Biochemist: The target is a bacterial protein annotated as phosphonoacetate hydrolase, or possibly one domain of it: MTDDVTKDSNGNILADGDSVTLIKDLKVKGSGGVTLKRGTLVKNIRLTGDTDEIEANVDKVRGLVLRTEFVKKA

The starting binder is an antibody Fv: VH: EVQLVESGGGLMRPGGSLKLSCAASGFTFSDYSMSWVRQTPEKRLEWVAYITAKLGVGYYADTEKGRFTISRDNAKNTLYLQLSSLKIEDTAMYYCVRGLLPGHKNTYWGQGTSVTVSS VL: DIKMTQSPSSMYASLGERVTFTCKASQDVQNLVSWFQQRPGKSPKTLIYRASKLEDGVPSRFSGSGSGQDYSLTISSLEYEDMGVYFCLQSYGQQGTFGGGTKLELK

Modelled complex:
């Protein structure tokens, strides 16, 4: 039996407030478009009801939703 | 049982304003991002906006930016869409959708509320 | 902007036939593709999320596959209640884009 637990790309458990880094470039769609580079530090994450995602503010992008397969715990 | 009930649609003239509501029940509302999706008379589906679960940040389709405002009240389990400066092209069935972006498990669609804009 | 191309706009099939719908994304969308069925007169219903995962309560005759830019939805054996329009959606990034839909009609 496995609790629904949010994990990074390496299987490390994530919690609200943790920091992660991107393991690949991520293009944020929207007006103007922004690319977040691999290695970007993402602080103060928030978990949601979906264990494959997290939310965070990253640089000037508010409310970014990241798939956990694209991050590793810092 | 997950339920999403939209309301607030109606017949409007161009330039008008209208606020749509979506009452949610049967799940922990604050855990899910929410979207508005509309279906045109030609039956095309168009994503309009979504709002993030925890941080409450809204994102909008490029063509709707500046005219529409998505919001949520997690205490009331209610999603809103404020439509302003309505155009004939905004005529559509507007659906409240749980968890549509980005690729959420267990997306759920309401029954829709109709908005008609005509002169 | 990520474009999702569905073609053809309609197709005909017989009961019991295997039916495959396709969508092509204008870029790699990292399997963040969902498939929806809209039966006549009804709101859309989600069938598949994340390219290949079946939503709860969806019959096992539905399956999804694909990666990168190319995605498909398959009905292994068509049933009468499967009539309707099928849409794909990419949800990579902070915006979603639907395909134009494919209408499935019985011969």
């Amino acid at each position: 039996m496995t609790d629904d637990v949010t994990k990074d790309s390496n299987g490390n458990i994530l919690a609200d407030g943790d920091s992660v880094t991107l393991i690949k470039d991520l293009k944020v769609k929207g007006s103007g478009g922004v690319t977040l580079k691999r290695g970007t530090l993402v602080k103060n994450i928030r978990l949601t009801g979906d264990t494959d995602e997290i939310e965070a503010n990253v640089d000037k992008v508010r409310g970014l939703v990241l798939r956990t397969e694209f991050v590793k715990k810092a | 049982e997950v339920q999403l009930v939209e309301s607030g649609g109606g017949l409007m003239r161009p330039g008008g304003s209208l606020k749509l509501s979506c009452a949610a029940s049967g799940f922990t509302f604050s855990d899910y991002s929410m979207s508005w999706v509309r279906q045109t008379p030609e039956k095309r589906l168009e994503w309009v906006a979504y709002i993030t679960a925890k941080l409450g940040v809204g994102y909008y389709a490029d063509t709707e930016k500046g005219r529409f405002t998505i919001s949520r009240d997690n205490a009331k389990n209610t999603l809103y869409l404020q439509l302003s400066s309505l155009k004939i092209e905004d005529t559509a069935m507007y659906y409240c959708v749980r968890g549509l972006l980005p690729g959420h498990k267990n997306t759920y669609w309401g029954q829709g509320t109709s908005v008609t804009v005509s002169s | 902007d990520i474009k999702m191309t569905q073609s053809p706009s309609s197709m005909y099939a017989s009961l019991g036939e295997r039916v495959t719908f396709t969508c092509k994304a204008s870029q790699d969308v990292q399997n963040l593709v969902s498939w929806f069925q809209q039966r006549p007169g009804k709101s859309p219903k989600t069938l598949i999320y994340r390219a290949s995962k079946l939503e709860d309560g969806v019959p096992s005759r539905f399956s999804g596959s694909g990666s990168g830019q190319d995605y498909s939805l398959t009905i292994s054996s068509l049933e009468y209640e499967d009539m309707g329009v099928y849409f794909c959606l990419q949800s990579y990034g902070q915006q979603g884009t639907f395909g134009g839909g494919t209408k499935l009609e019985l011969k």

With each chain numbered sequentially, how does it sit?

Structural biologist: All the structures and binding outcomes here come from computation rather than measurement. Heavy CDR-H2 lies against target E55 and R62 through V65, while CDR-H3 reaches the acidic D50 and E53. The light chain faces target K24, V28, K29 and R67.

Biochemist: Take heavy A53Q+V57W. A53 hydrogen-bonds through its backbone to target E55, and V57 rests on target R62 and G63. Does this candidate retain, exceed or fall short of the starting design's binding?

Structural biologist: It is predicted to fall far short, and no reliable pose emerges. Both side chains grow, so crowding is plausible, though neither can be blamed individually.

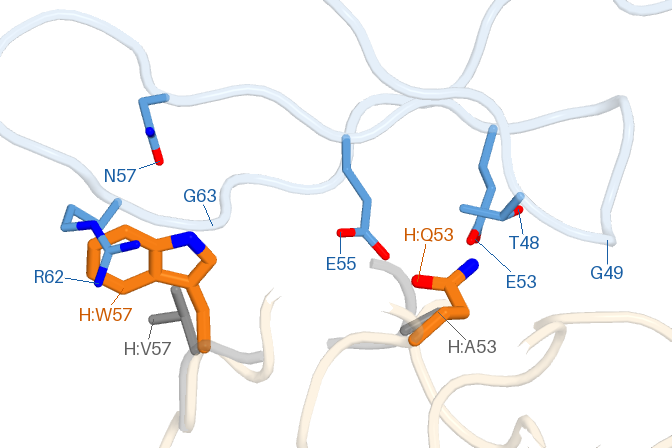
Heavy A53Q+V57W overlaid on the earlier pose near target E55, R62 and G63, with old side chains gray, new ones orange and target residues blue. Only one of the repeated predictions is pictured each time, with dashes for its possible hydrogen bonds; the discussion ignores those that don't recur across predictions.

Biochemist: Light Y92 only grazes target D25 and F70. Would Y92G change binding?

Structural biologist: Essentially no, by prediction. Glycine makes no lasting contact, and some hydrogen bonds shift elsewhere. The ring seems to contribute little in this design. We keep the starting sequence.

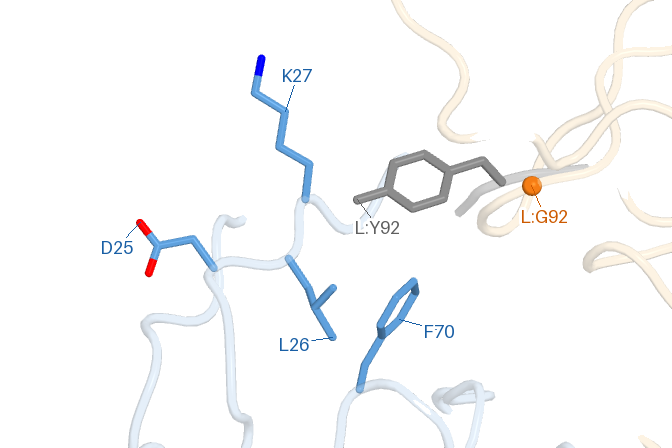
Light Y92G near target D25, K27 and F70.

Biochemist: Next is heavy V57F + light Q94T. V57 lies on target R62 and G63; Q94 packs against target V28 and hydrogen-bonds to the V65 backbone. Does the pair improve, impair or maintain binding?

Structural biologist: It likely impairs predicted binding, and the pose is uncertain. Threonine may be too short to reach that backbone, or the ring too bulky at heavy 57.

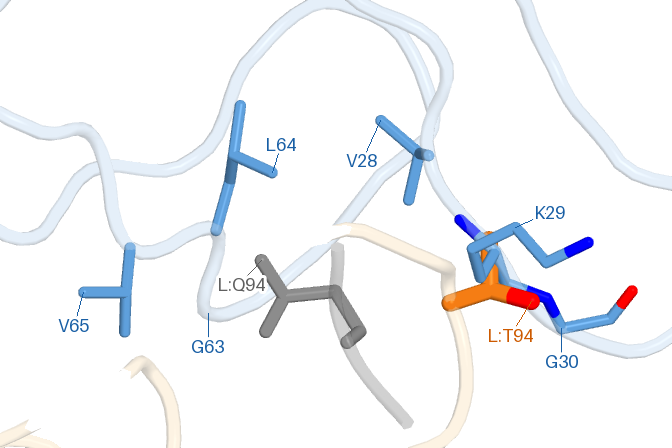
Light Q94T overlaid on the earlier pose near target V28 and V65.

Biochemist: Heavy P102 sits against target V65. What happens to predicted affinity with P102A?

Structural biologist: It holds steady. Alanine gives up that packing but makes a backbone hydrogen bond to target R67, perhaps an even trade. The substitution isn't kept.

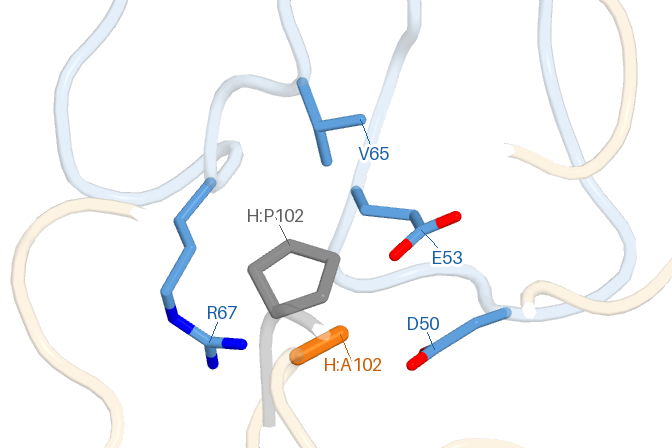
Heavy P102A near target V65 and R67.

Biochemist: Consider heavy D31L+Y50F+Y59R + light G93R. D31 pairs backbones with target G49, and Y59 hydrogen-bonds to the target R62 backbone. Y50 brushes target V65, and G93 brushes target K27 and K29. Is binding impaired?

Structural biologist: Yes, in the prediction, with no dependable pose to inspect. The added arginines could be repelled by the basic target residues nearby, but that is conjecture.

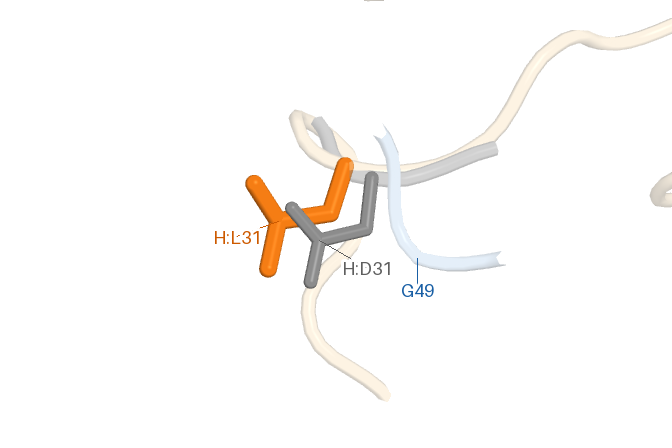
Heavy D31L overlaid on the earlier pose beside target G49.

Biochemist: Heavy K54 lies along target R46, T48 and E55, its backbone bonded to E55, and light Q95 touches target K29. If we swap in heavy K54E + light Q95D, does the binder hold on differently?

Structural biologist: It is predicted to lose hold badly and finds no convincing pose. Putting a negative charge beside target E55 is one possible cause.

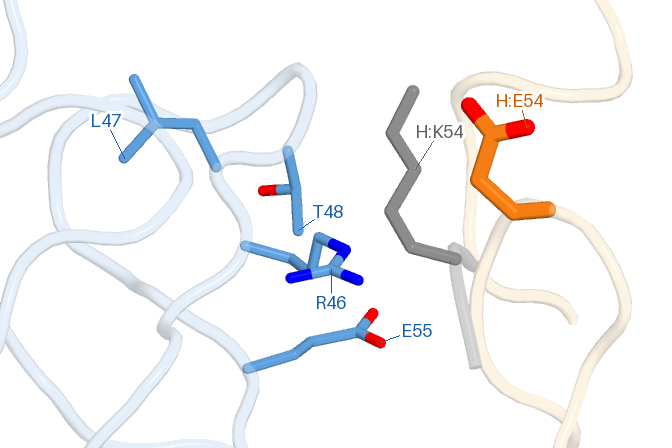
Heavy K54E overlaid on the earlier pose near target R46, T48 and E55.

Biochemist: Heavy T52 packs against target V65, and light G93 skims target K27 and K29. Does heavy T52Y + light G93R match, exceed or fall short of the running best?

Structural biologist: Its computed binding falls far short, again without a trustworthy pose. Tyrosine may not fit where threonine does, and arginine would face lysines. The starting design remains the running best.

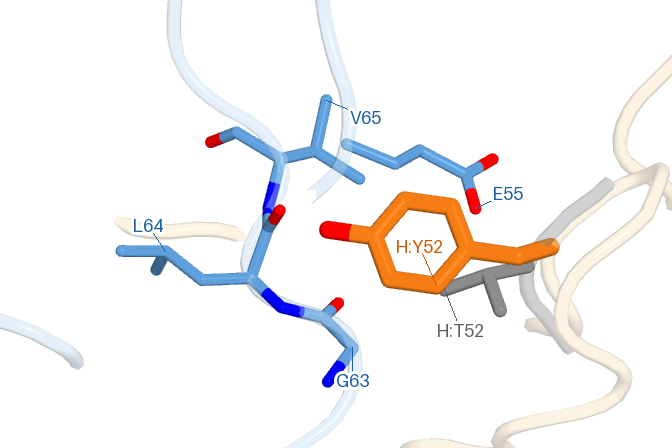
Heavy T52Y overlaid on the earlier pose near target E55 and V65.

Biochemist: Light Q30 hydrogen-bonds to target K24. Would Q30E bind any differently?

Structural biologist: Yes, more strongly, according to the prediction. Glutamate keeps glutamine's reach and adds a negative charge, making a salt bridge with K24, which probably explains the gain. Light Y92 also settles against target K27 and bonds to its backbone. This becomes the running best.

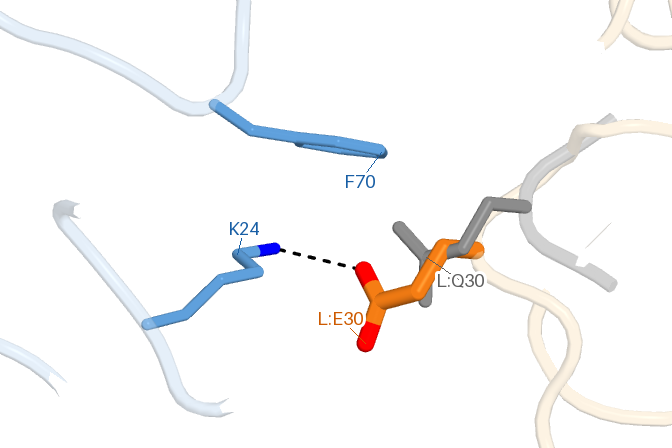
Light Q30E near target K24 and F70.

Biochemist: Heavy S33 has no persistent target contact. What is your estimate for S33I?

Structural biologist: It likely maintains predicted binding. Isoleucine reaches target V65, but heavy T52 leaves V65 for target E55 and G63, so packing may simply be redistributed. The running best is unchanged.

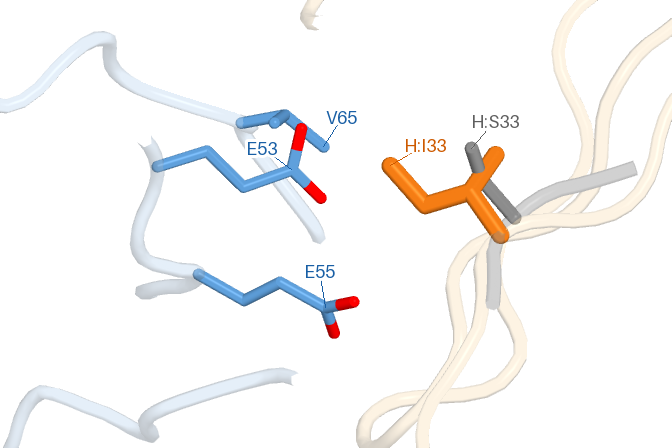
Heavy S33I near target E55 and V65.

Biochemist: Now heavy T52D+G103E + light R50K+G93P. T52 touches target V65, while G103 has no stable contact. R50 forms a salt bridge with target D52 but sits near R67, and G93 pairs backbones with target K29. How does predicted affinity change?

Structural biologist: It falls steeply, and the pose is unresolved. The new carboxylates may be repelled by the target's acidic patch, and proline lacks a backbone NH, which could disrupt the pairing with K29.

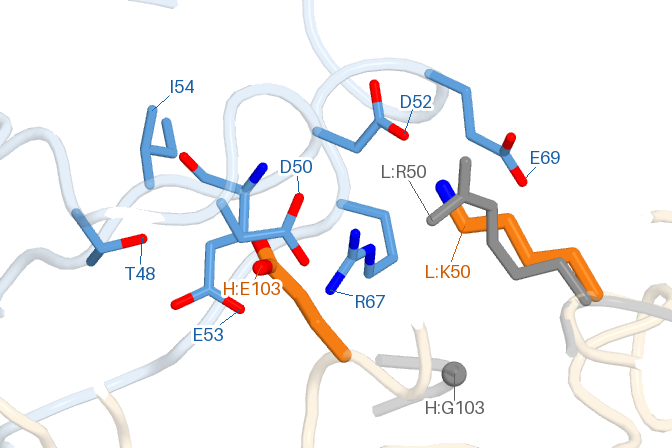
Light R50K and heavy G103E overlaid on the earlier pose near target D50, D52, E53 and R67.

Biochemist: In heavy Y32F+V57L + light Q27I+Q95Y, Y32 starts out grazing target G49 and V57 lies on target R62 and G63. Q27 grazes target K29, and Q95 packs against it. Is binding impaired?

Structural biologist: Yes, severely, by prediction. Heavy F32 packs on target G49 and D50, heavy L57 and light Y95 keep the old partners, and light I27 loses touch. Light Y92's bond to target K27 disappears, but the contacts don't explain so large a drop.

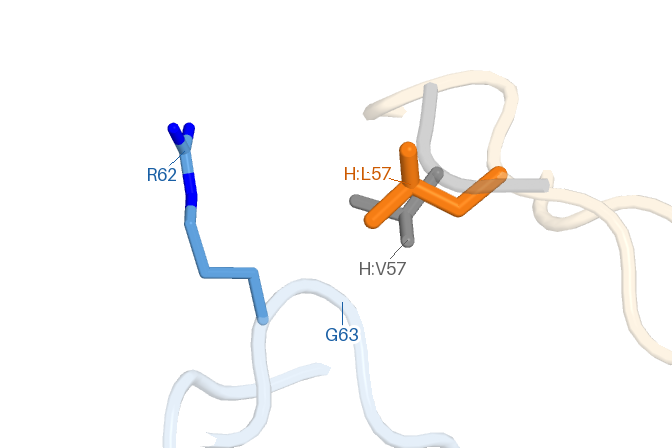
Heavy V57L beside target R62 and G63.

Biochemist: Heavy L55 packs against target E55, A56 and G63, with a backbone bond to E55. Light R50 bridges to target D52, close to the like-charged R67. With heavy L55F + light R50V, does the binder hold on differently?

Structural biologist: It is predicted to hold on far better. Phenylalanine keeps leucine's contacts and extends to target R46 and N57, while heavy T52 gains a hydrogen bond to E55. Valine gives up the salt bridge and just brushes target R67 and E69. Broader packing and relief from repulsion could both help. The pair joins light Q30E in the running best.

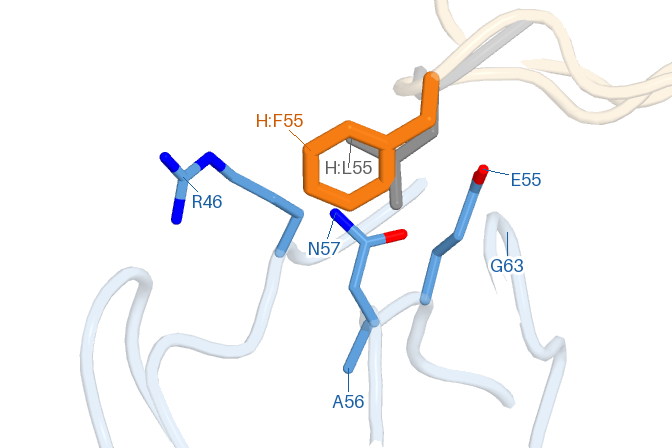
Heavy L55F among target R46, E55, A56, N57 and G63.

Biochemist: Heavy H104 packs against and hydrogen-bonds to target D50, and light Q95 rests on target K29. Where does heavy H104R + light Q95E stand against the running best?

Structural biologist: It falls short in predicted binding. Light E95 and heavy D62 gain salt bridges to K29, but arginine hardly reaches D50, and light Q94 slips off target V28. The lost fit may outweigh the added charge pairing.

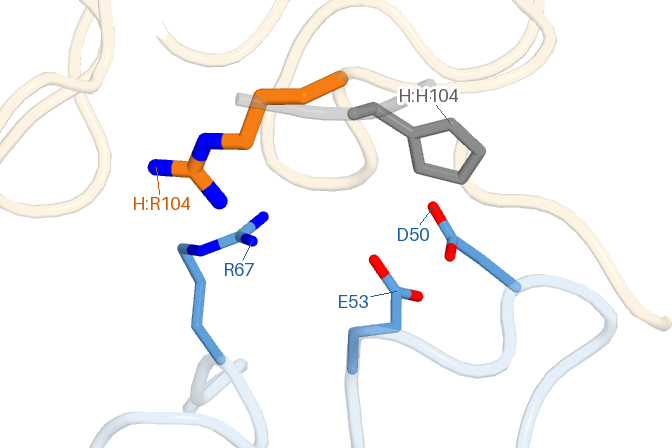
Heavy H104R near target D50, E53 and R67.

Biochemist: Heavy G103 now makes a backbone bond to target R67, and light E30 pairs with target K24. Would heavy G103S + light E30R bind differently?

Structural biologist: Yes, far more weakly, as modelled. Serine bonds to target E53 instead, arginine puts a positive charge beside K24, and light Y92 leaves target K27. Repulsion fits the earlier gain from glutamate here, although serine may share the blame.

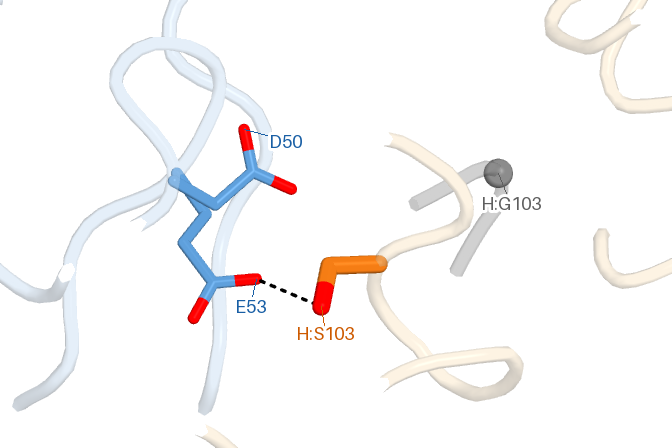
Heavy G103S near target D50 and E53, with the earlier binder overlaid on the new pose.

Biochemist: Take heavy Y50D+F55L+K105R + light G93Y. Y50 skims target V65, F55 covers the patch around target A56, K105 bridges to target D52, and G93 pairs backbones with target K29. What is your estimate?

Structural biologist: It likely impairs predicted binding greatly. Leucine loses target R46, A56 and N57, aspartate makes no steady contact, and arginine loses the salt bridge. Tyrosine packs on target L26, L66 and F70, without the K29 pairing. Any of these changes could contribute.

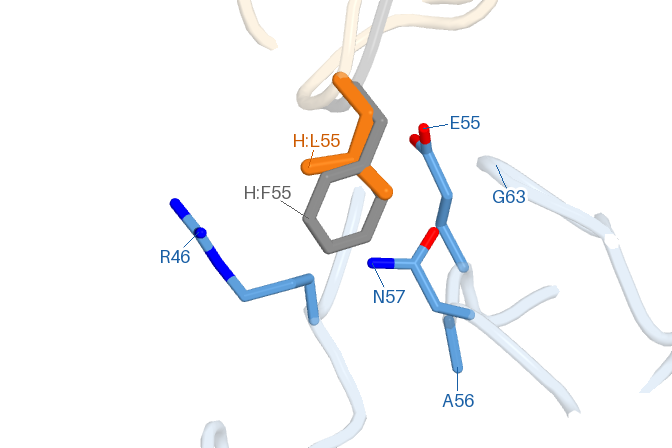
Heavy F55L among target R46, E55, A56, N57 and G63.

Biochemist: Heavy D31 pairs backbones with target G49, and heavy P102 sits on target V65. What does D31N+P102D do to predicted affinity?

Structural biologist: It falls sharply. Asparagine keeps the pairing, while aspartate bridges to target K29 and bonds through its backbone to R67. Light G93 loses its backbone pairing with K29, and light Y92 leaves target K27. Aspartate may be pulling that loop out of its preferred position.

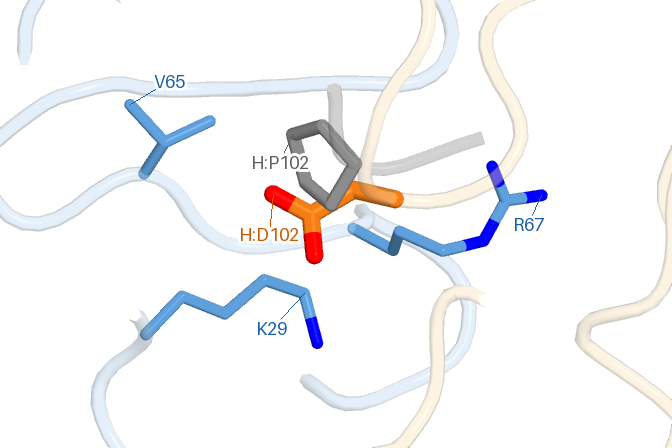
Heavy P102D near target K29, V65 and R67.

Biochemist: Consider heavy S33I+Y59T+P102G + light G93D. S33 has no steady partner, Y59 touches target G30 and bonds to the R62 and G63 backbones, P102 sits on target V65, and G93 pairs with target K29. Is binding impaired?

Structural biologist: Not at all; it's predicted to be enhanced. Isoleucine packs on V65, and aspartate lies against target K27 and K29 while preserving the backbone pairing. Threonine and glycine make only glancing contacts, but heavy Y50, K54 and K105 gain hydrogen bonds. An acid beside lysines plausibly helps, though no substitution can take sole credit, and S33I alone made little difference earlier. All four are kept.

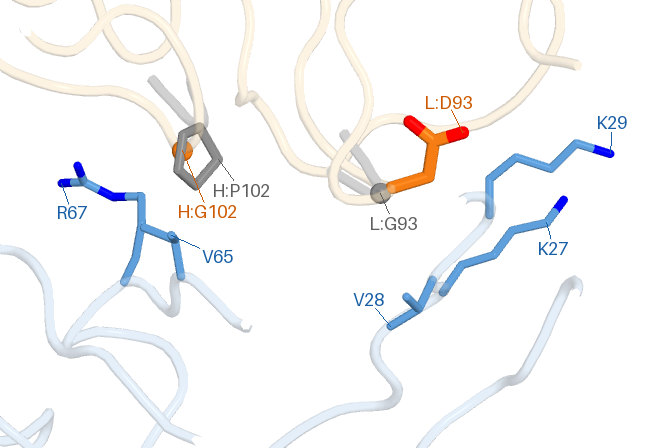
Light G93D and heavy P102G near target K27, K29, V65 and R67.

Biochemist: Which design is best overall?

Structural biologist: That candidate, carrying heavy S33I+L55F+Y59T+P102G and light Q30E+R50V+G93D. Its interface is confidently modelled, and its predicted binding is far better than the start's: VH: EVQLVESGGGLMRPGGSLKLSCAASGFTFSDYIMSWVRQTPEKRLEWVAYITAKFGVGTYADTEKGRFTISRDNAKNTLYLQLSSLKIEDTAMYYCVRGLLGGHKNTYWGQGTSVTVSS VL: DIKMTQSPSSMYASLGERVTFTCKASQDVENLVSWFQQRPGKSPKTLIYVASKLEDGVPSRFSGSGSGQDYSLTISSLEYEDMGVYFCLQSYDQQGTFGGGTKLELK

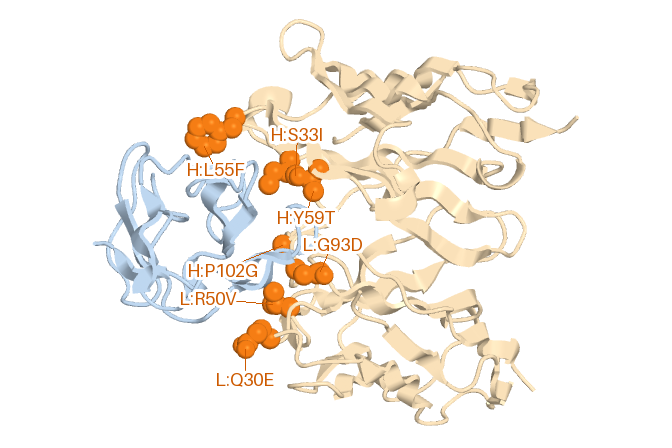
The final complex, with the target pale blue, the binder pale orange and side chains that differ from the start as orange spheres.

Biochemist: So what does this target want from a binder?

Structural biologist: The predictions favor acids facing its lysines: glutamate at light 30 for target K24, the only gain traced to a single substitution, and probably aspartate at light 93. They favor heavy 53 to 55 bonding through the backbone to target E55, with lysine at 54, an aromatic ring at 55, and compact threonine and valine at 52 and 57. Heavy I33 and light Q94 meet target V65, heavy H104 meets target D50, and a small neutral residue suits light 50 near target R67. Heavy 102 tolerates proline, alanine or glycine.

Although the evidence comes from combined substitutions, the predictions disfavor arginine at light 30 or 93, extra bulk at heavy 52, 53 or 57, and acids at heavy 52, 54, 102 or 103. A new salt bridge seems worthwhile only when the surrounding packing and backbone bonds survive.